Researcher: The target is a nuclear transport factor 2 family protein from Novosphingobium: MQDAYEIQQVINTYSQAASIGDWDRAVGTYLPDGVWAIPHLGMTLDGAEAIRAALVQFMDTMDYVLQLNTPALVTVTGDTARATSSIRESGKTKGKLQAFEYLGMYEDELVRTAQGWRFSERVFRGIGTSHFPMESGEAH

The starting design is a 75-residue minibinder: SEDKAEKLEEYIEIIKAELLERYGEVTADDTPAAIFLAVIAINRGPKSEEEVLEFADEYLEDEDDLEDALEEFPV

Predicted starting complex, target first:
């Protein structure tokens, strides 16, 4: 129960930090050698610094991204855990009057460390996408 | 991991420079595409600048479909 709550807070931290561009905090949820993968795009990045570089570069092209996660289904085995959560992400590319929505799931593996639970791996599984008109790209 | 981050940034800039030369500009849609291609290229092992450009050229020939897919890069 306490471990599942702490793991949920790690997931919440990532989603919120990524949405507001706090890359140190977002990437801090990974182990230094953590892995981020998006299989349907053929993407696998090994290491928190590579993950940070990709996030910074991608998010610099966006007016905003907002990632929402559901409560996770968590299974804890000693000092390791697996978690799955549903993701609804909205964003808007700079220079376009169109926003997007990305629906998917994160399948997470985590390890207990002296500093708390950390992602050893996050795998994003895409479900679907859509586009819709957006009058303004600047968030307020 | 620091070496991969530096190579990722290097590959992105190589691809963006090619887009600029080929099309005269780099648009907001082109940067996510450059990031996607650079990530794929790194996953396939170390590459010279020429090899990065050869790899990217295969995808840039089908630019319309690639741009649509890459606007939807989840974080």
């Amino acid at each position: 129960m306490q471990d599942a709550y702490e793991i949920q807070q790690v997931i919440n931290t990532y989603s919120q930090a990524a949405s507001i561009g706090d890359w140190d905090r977002a990437v801090g949820t990974y182990l230094p050698d953590g892995v981020w993968a998006i299989p349907h795009l053929g993407m696998t990045l090994d290491g928190a610094e590579a993950i940070r570089a990709a996030l910074v570069q991608f998010m610099d092209t966006m007016d905003y991204v907002l990632q929402l996660n559901t409560p996770a289904l968590v299974t804890v085995t000693g000092d390791t855990a697996r978690a799955t959560s549903s993701i609804r992400e909205s964003g808007k590319t700079k220079g376009k009057l169109q926003a997007f929505e990305y629906l998917g799931m994160y399948e997470d593996e985590l390890v207990r460390t002296a500093q708390g639970w950390r992602f050893s791996e996050r795998v994003f599984r895409g479900i679907g996408t859509s586009h819709f008109p957006m009058e303004s790209g600047e968030a307020h | 991991s620091e070496d991969k981050a530096e190579k990722l940034e290097e590959y992105i800039e190589i691809i963006k420079a090619e887009l600029l030369e080929r099309y005269g500009e780099v648009t907001a849609d082109d940067t996510p595409a450059a990031i996607f291609l650079a990530v794929i290229a790194i996953n396939r092992g170390p590459k010279s600048e020429e090899e990065v450009l050869e790899f990217a050229d295969e995808y840039l020939e089908d630019e319309d479909d690639l741009e649509d897919a890459l606007e939807e890069f989840p974080v």

How does it sit?

Modeller: Every structure and effect on binding here comes from computation, not experiment. The binder's first helix lies along target Glu49, Ala53, Ala54 and Gln57, and its second covers target Leu41, Met43, Leu45 and Phe58. Its tail, Glu72 to Val75, reaches among target Trp36, Ile38, Tyr102 and Phe124.

Researcher: What does P74Q do in the binder's tail?

Modeller: It is predicted to destabilize the complex, so the starting design remains the parent, the best so far. Proline rests against target Ile38, Tyr102 and Phe124. Glutamine yields no reliable pose, but a flexible polar residue plausibly suits that hydrophobic patch less.

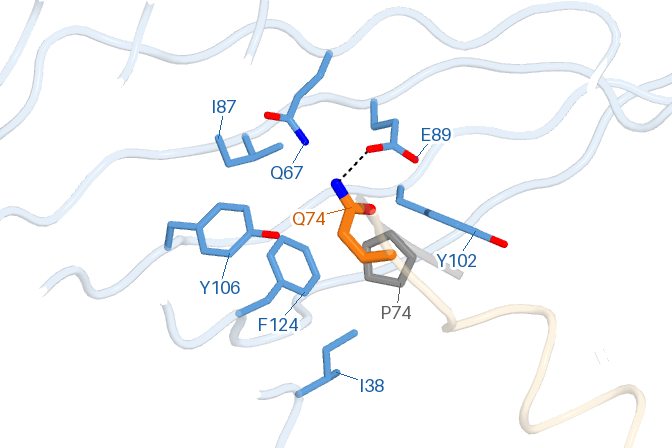
P74Q, with the old side chain gray, the new one orange, and target residues including Ile38, Tyr102 and Phe124 blue. Each close-up shows one of several predicted models, with close polar atoms joined by dashes; a bond that most other predictions lack is treated as absent in the text.

Researcher: And I12H, T31S and F73Y together?

Modeller: They are expected to reduce affinity and are dropped. The original residues touch target Gln57, Thr61 and the hydrophobic cluster around Trp36, respectively. All three become more polar, but the variant cannot be placed reliably and no single substitution can be blamed.

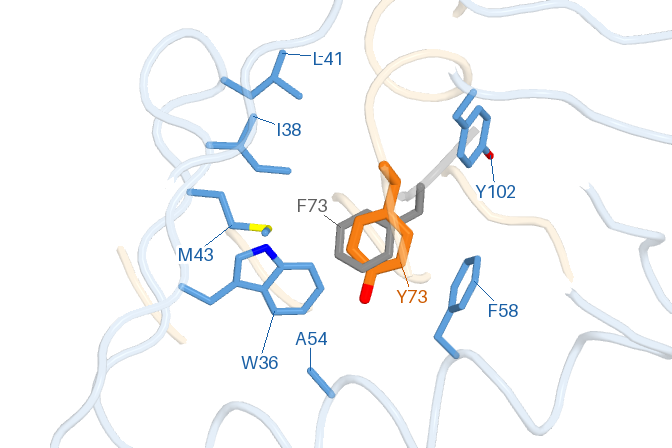
F73Y among target Trp36, Ile38, Leu41, Met43 and Phe58.

Researcher: What about E71M, in the fourth helix?

Modeller: Predicted affinity is about the same, so the parent stays. Glutamate only grazes target Lys96 and His131, and methionine finds no lasting partner.

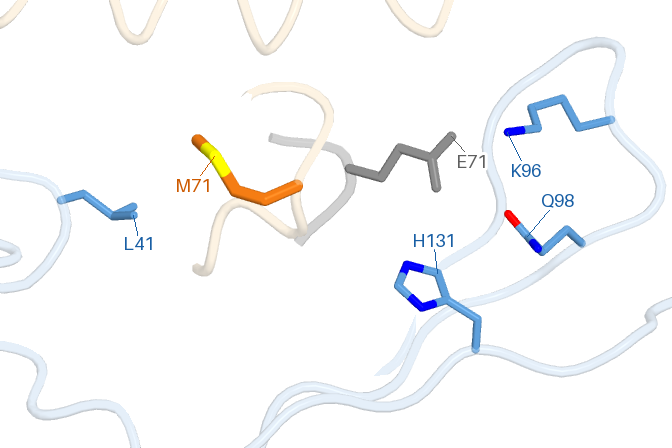
E71M near target Lys96 and His131.

Researcher: How does F73L fare?

Modeller: Modelled stability hardly changes, and phenylalanine stays. Leucine keeps target Leu41 and Met43 but loses Trp36, Ile38 and Phe58. Shifts elsewhere may compensate, including a hydrogen bond from binder Glu72 to target His40.

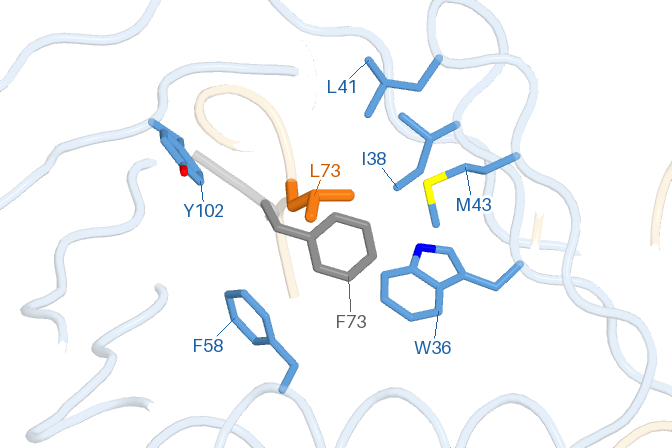
F73L among target Trp36, Ile38, Leu41, Met43 and Phe58.

Researcher: And F36Y, in the second helix?

Modeller: This step is predicted to stabilize the complex and becomes the parent. The ring still lies against target Leu41, and tyrosine's hydroxyl allows a hydrogen bond to that residue's backbone, the likely source of the gain.

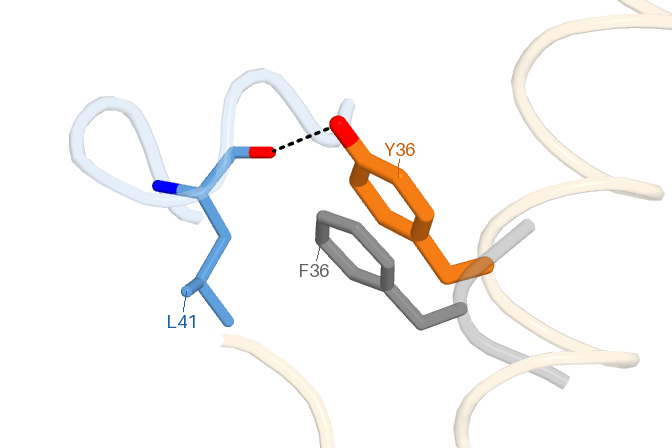
F36Y beside target Leu41.

Researcher: What comes of E9L with I40R?

Modeller: The pair is expected to enhance affinity, and both carry forward. In the first helix, Leu9 keeps glutamate's contact with target Ala53 and adds Gln57. Binder Ile40 only brushes target Gly42, whereas arginine hydrogen-bonds to the target's Leu41 backbone, though binder Tyr36 loses its bond there. Either substitution could be responsible.

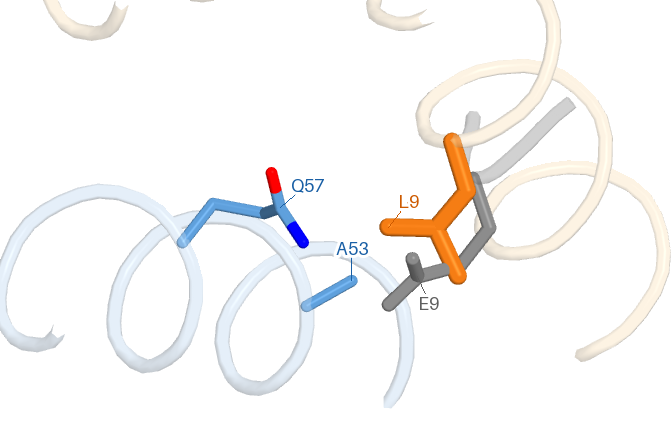
E9L beside target Ala53 and Gln57.

Researcher: And L9S with N43D?

Modeller: They are predicted to destabilize the complex greatly, so neither is kept. Serine gives up most of leucine's packing against target Ala53 and Gln57. Aspartate loses asparagine's hydrogen bond to the target's Thr44 backbone, perhaps because its side chain has no donor. Both losses may matter.

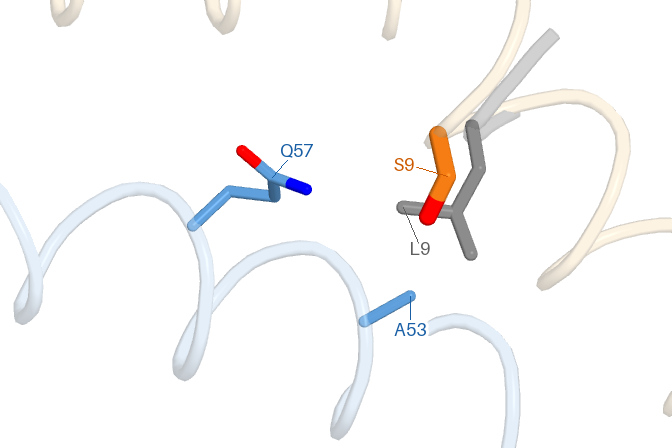
L9S beside target Ala53 and Gln57.

Researcher: What does A5Y do in the first helix?

Modeller: It is expected to reduce affinity sharply, and the parent stands. Alanine sits against target Glu49. No dependable pose emerges for tyrosine, so crowding between the helices is only an inference.

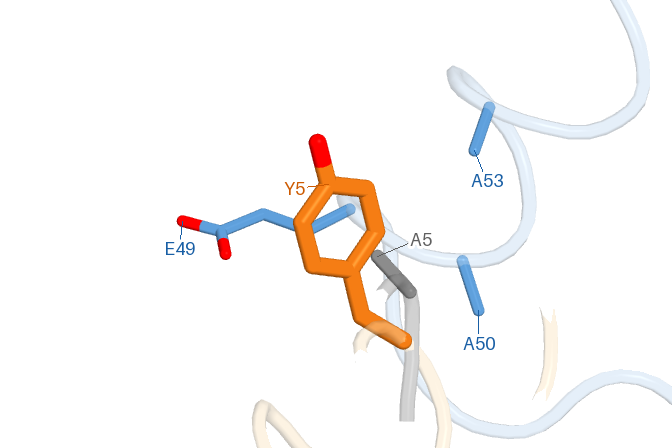
A5Y near target Glu49, Ala50 and Ala53.

Researcher: How about V39I, in the second helix?

Modeller: Isoleucine is predicted to stabilize the complex and joins the parent. Like valine, it touches target Met43 and Leu45, where its extra carbon may fill space better. Binder Tyr36 also regains its hydrogen bond to target Leu41, while losing contact with Met43.

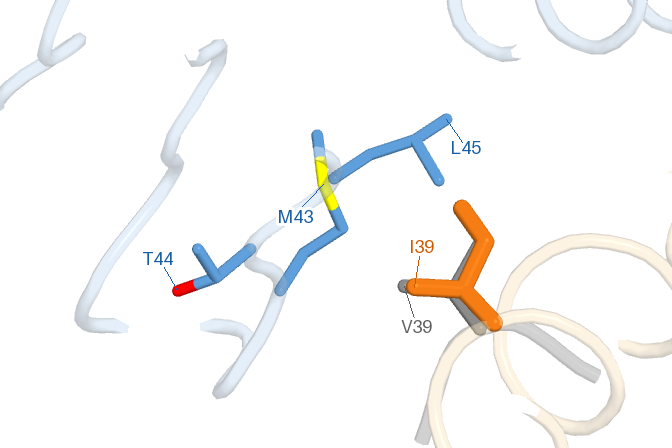
V39I against target Met43, Thr44 and Leu45.

Researcher: What of D29T, I35F and A69L in one step?

Modeller: Together they are expected to reduce affinity greatly and are discarded. Threonine loses aspartate's salt bridge to target Lys96, and binder Leu69 finds no steady partner. Phenylalanine adds target Ala54 to isoleucine's contacts with Gln57 and Phe58. Its bulk may displace the first helix, which loses contacts with target Glu49, Ala50 and Ala53, but the cause isn't isolated.

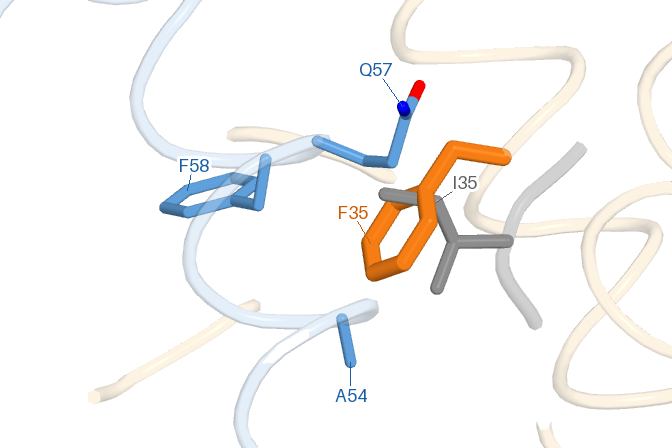
I35F beside target Ala54, Gln57 and Phe58.

Researcher: And E72I, in the tail?

Modeller: Little changes in predicted affinity, so glutamate stays. Isoleucine retains target Phe100, Tyr102 and Thr129 but loses the hydrogen bond to His131, suggesting that bond is dispensable.

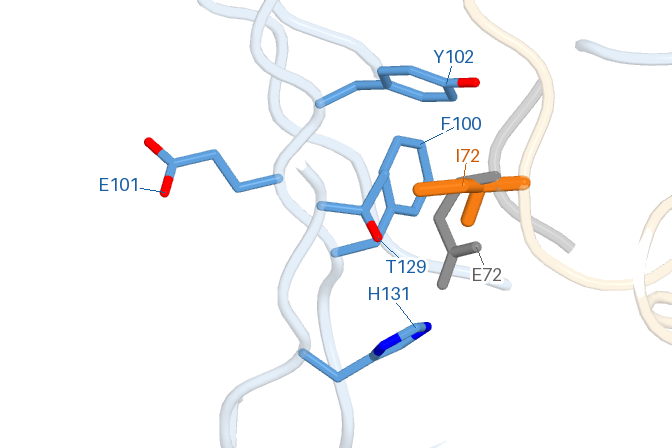
E72I among target Phe100, Tyr102, Thr129 and His131.

Researcher: What happens with L8M, in the first helix?

Modeller: The substitution is predicted to destabilize the complex and is dropped. Leucine touches target Ala54, while methionine also reaches Leu45 and Ala53. Binder Glu72 loses target Thr129, but the contacts don't clearly explain the result.

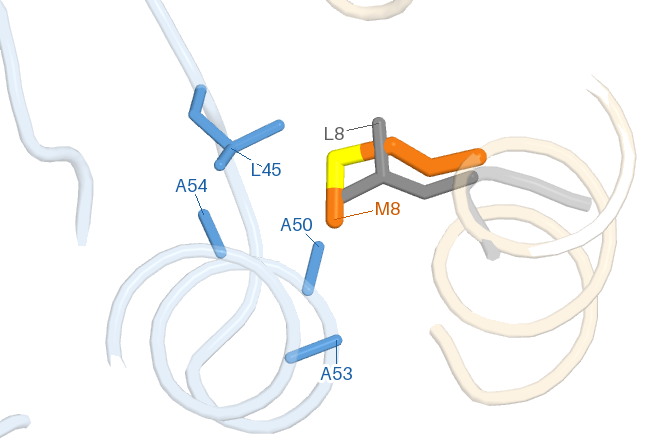
L8M near target Leu45, Ala53 and Ala54.

Researcher: And E13H, further along that helix?

Modeller: Computed stability is essentially level, leaving the parent unchanged. Glutamate merely skims target Gln57 and histidine makes no persistent contact, so the position looks peripheral.

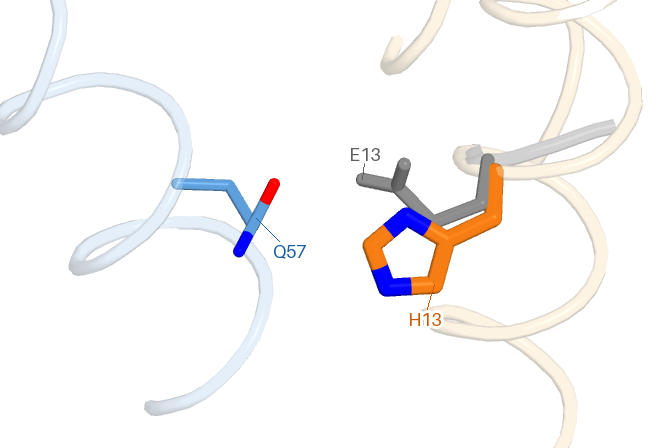
E13H near target Gln57.

Researcher: What does I39F do?

Modeller: It is predicted to destabilize the complex strongly, so isoleucine remains. The ring keeps target Met43 and Leu45 and adds Ala54, but binder Pro32 leaves target Phe58 and binder Tyr36 loses its hydrogen bond. Phenylalanine is probably too large for the helix to seat well.

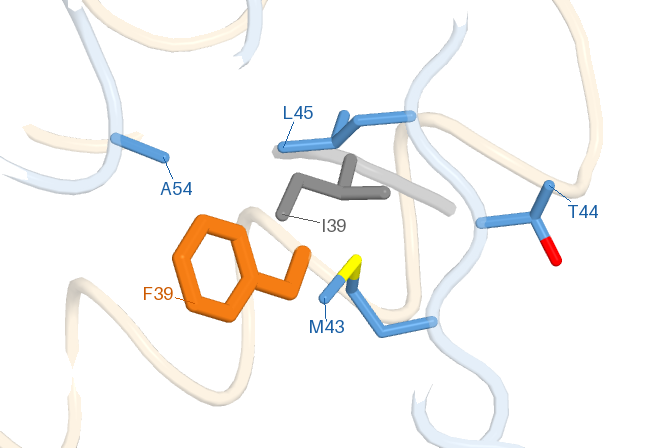
I39F against target Met43, Leu45 and Ala54.

Researcher: How about D29N, in the second helix?

Modeller: Expected affinity barely moves, and aspartate stays. Asparagine gives up the salt bridge to target Lys96 for glancing contact with it and Thr93. Losing that bridge therefore seems unlikely to explain the earlier step containing D29T.

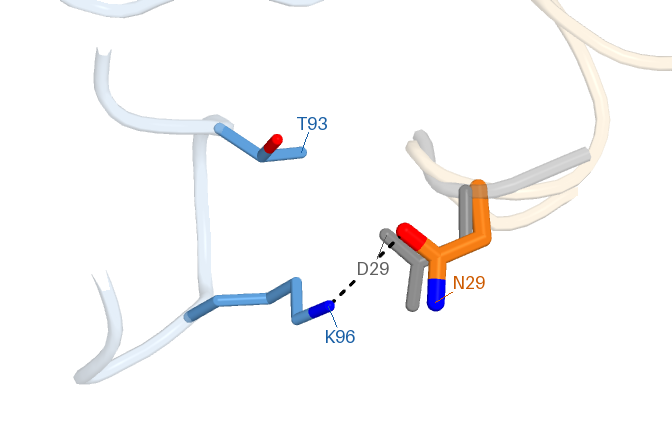
D29N near target Thr93 and Lys96.

Researcher: What comes of F73H, back in the tail?

Modeller: The complex is predicted to be about as stable as before, so the parent keeps phenylalanine. Histidine holds on to target Phe58 and gains Met62 but loses Trp36, Ile38 and Leu41, while binder Val75 leaves target Phe58. The contacts don't show why these losses cost so little.

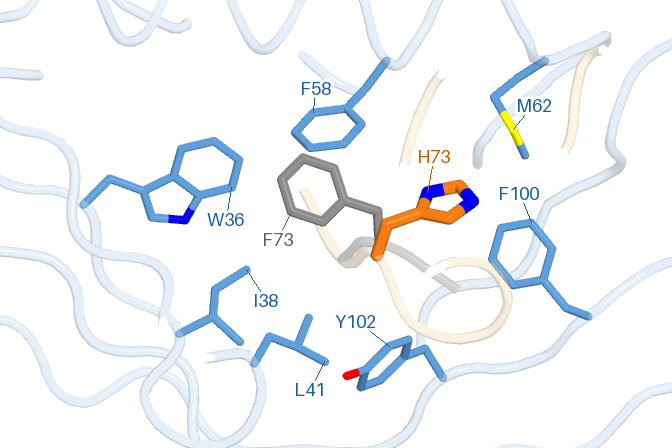
F73H among target Trp36, Ile38, Leu41, Phe58 and Met62.

Researcher: And P32K, in the second helix?

Modeller: Lysine is expected to enhance affinity, giving a new parent. It keeps proline's contact with target Phe58, adds Thr61 and hydrogen-bonds to Thr93. A long nonpolar stem with a charged tip seems to suit this mixed surface.

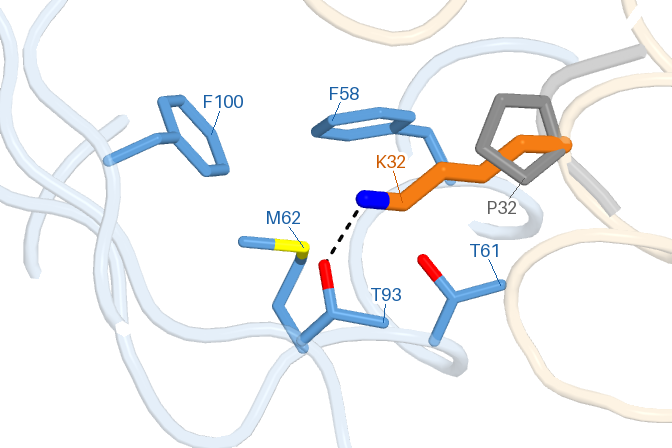
P32K among target Phe58, Thr61 and Thr93.

Researcher: What does A69L do alone?

Modeller: It is predicted to be roughly neutral and isn't kept. Neither side chain at this fourth-helix position steadily touches the target. That makes I35F the likelier culprit in the step they share, without proving it.

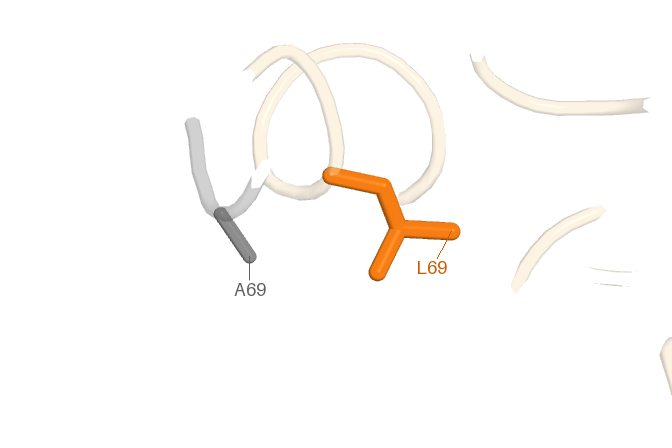
A69L, with no target residue close enough to draw.

Researcher: What about T31K, F73I and V75L?

Modeller: The combination is predicted to stabilize the complex, and all three are kept. Lysine retains threonine's contact with target Thr61, adding a hydrogen bond to Gln57 and a salt bridge to Asp60. Isoleucine trades target Trp36 and Ile38 for Met43, keeping Leu41 and Phe58. Leucine extends valine's packing on target Leu55 and Phe58 to Trp23, Met59 and Met62; its backbone still bonds to target Tyr14 and Glu89, but no longer Tyr106. The credit cannot be divided.

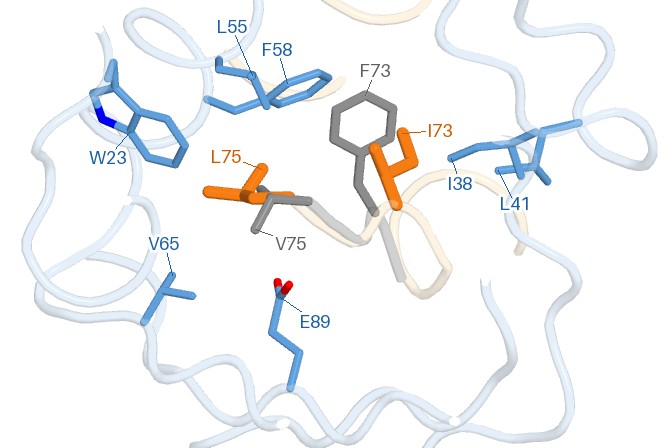
V75L and F73I among target Trp23, Ile38, Leu41, Leu55 and Phe58.

Researcher: Which design is best overall?

Modeller: That last one. Together, E9L, T31K, P32K, F36Y, V39I, I40R, F73I and V75L are expected to enhance affinity greatly over the start. Its sequence is: SEDKAEKLLEYIEIIKAELLERYGEVTADDKKAAIYLAIRAINRGPKSEEEVLEFADEYLEDEDDLEDALEEIPL

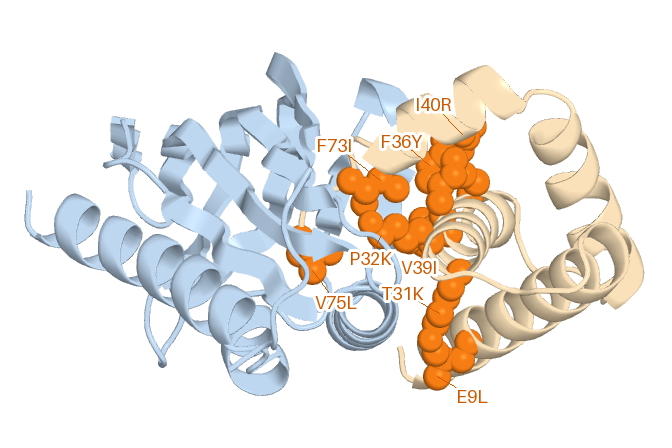
The final complex, with the target pale blue, the binder pale orange, and side chains that differ from the start as orange spheres.

Researcher: What does this target want from a binder?

Modeller: In the binder's second helix, the predictions favor three individually supported choices: tyrosine at 36 to bond with the target's Leu41 backbone, isoleucine at 39 against target Met43 and Leu45, and lysine at 32 reaching target Thr93.

Support for others comes only in combination: binder Leu9 over target Ala53 with Arg40 at the target's backbone, and binder Lys31 by target Asp60 with aliphatic residues at tail positions 73 and 75 around target Phe58. Position 73 seems tolerant, since leucine or histidine there leaves predicted affinity about level.

The predictions also favor keeping binder Ala5, Leu8 and Pro74. They argue against large rings at 5 and 39, possibly at 35, and against pairing serine at 9 with aspartate at 43. Side chains that fit appear to count for more than side chains that simply touch more of the target.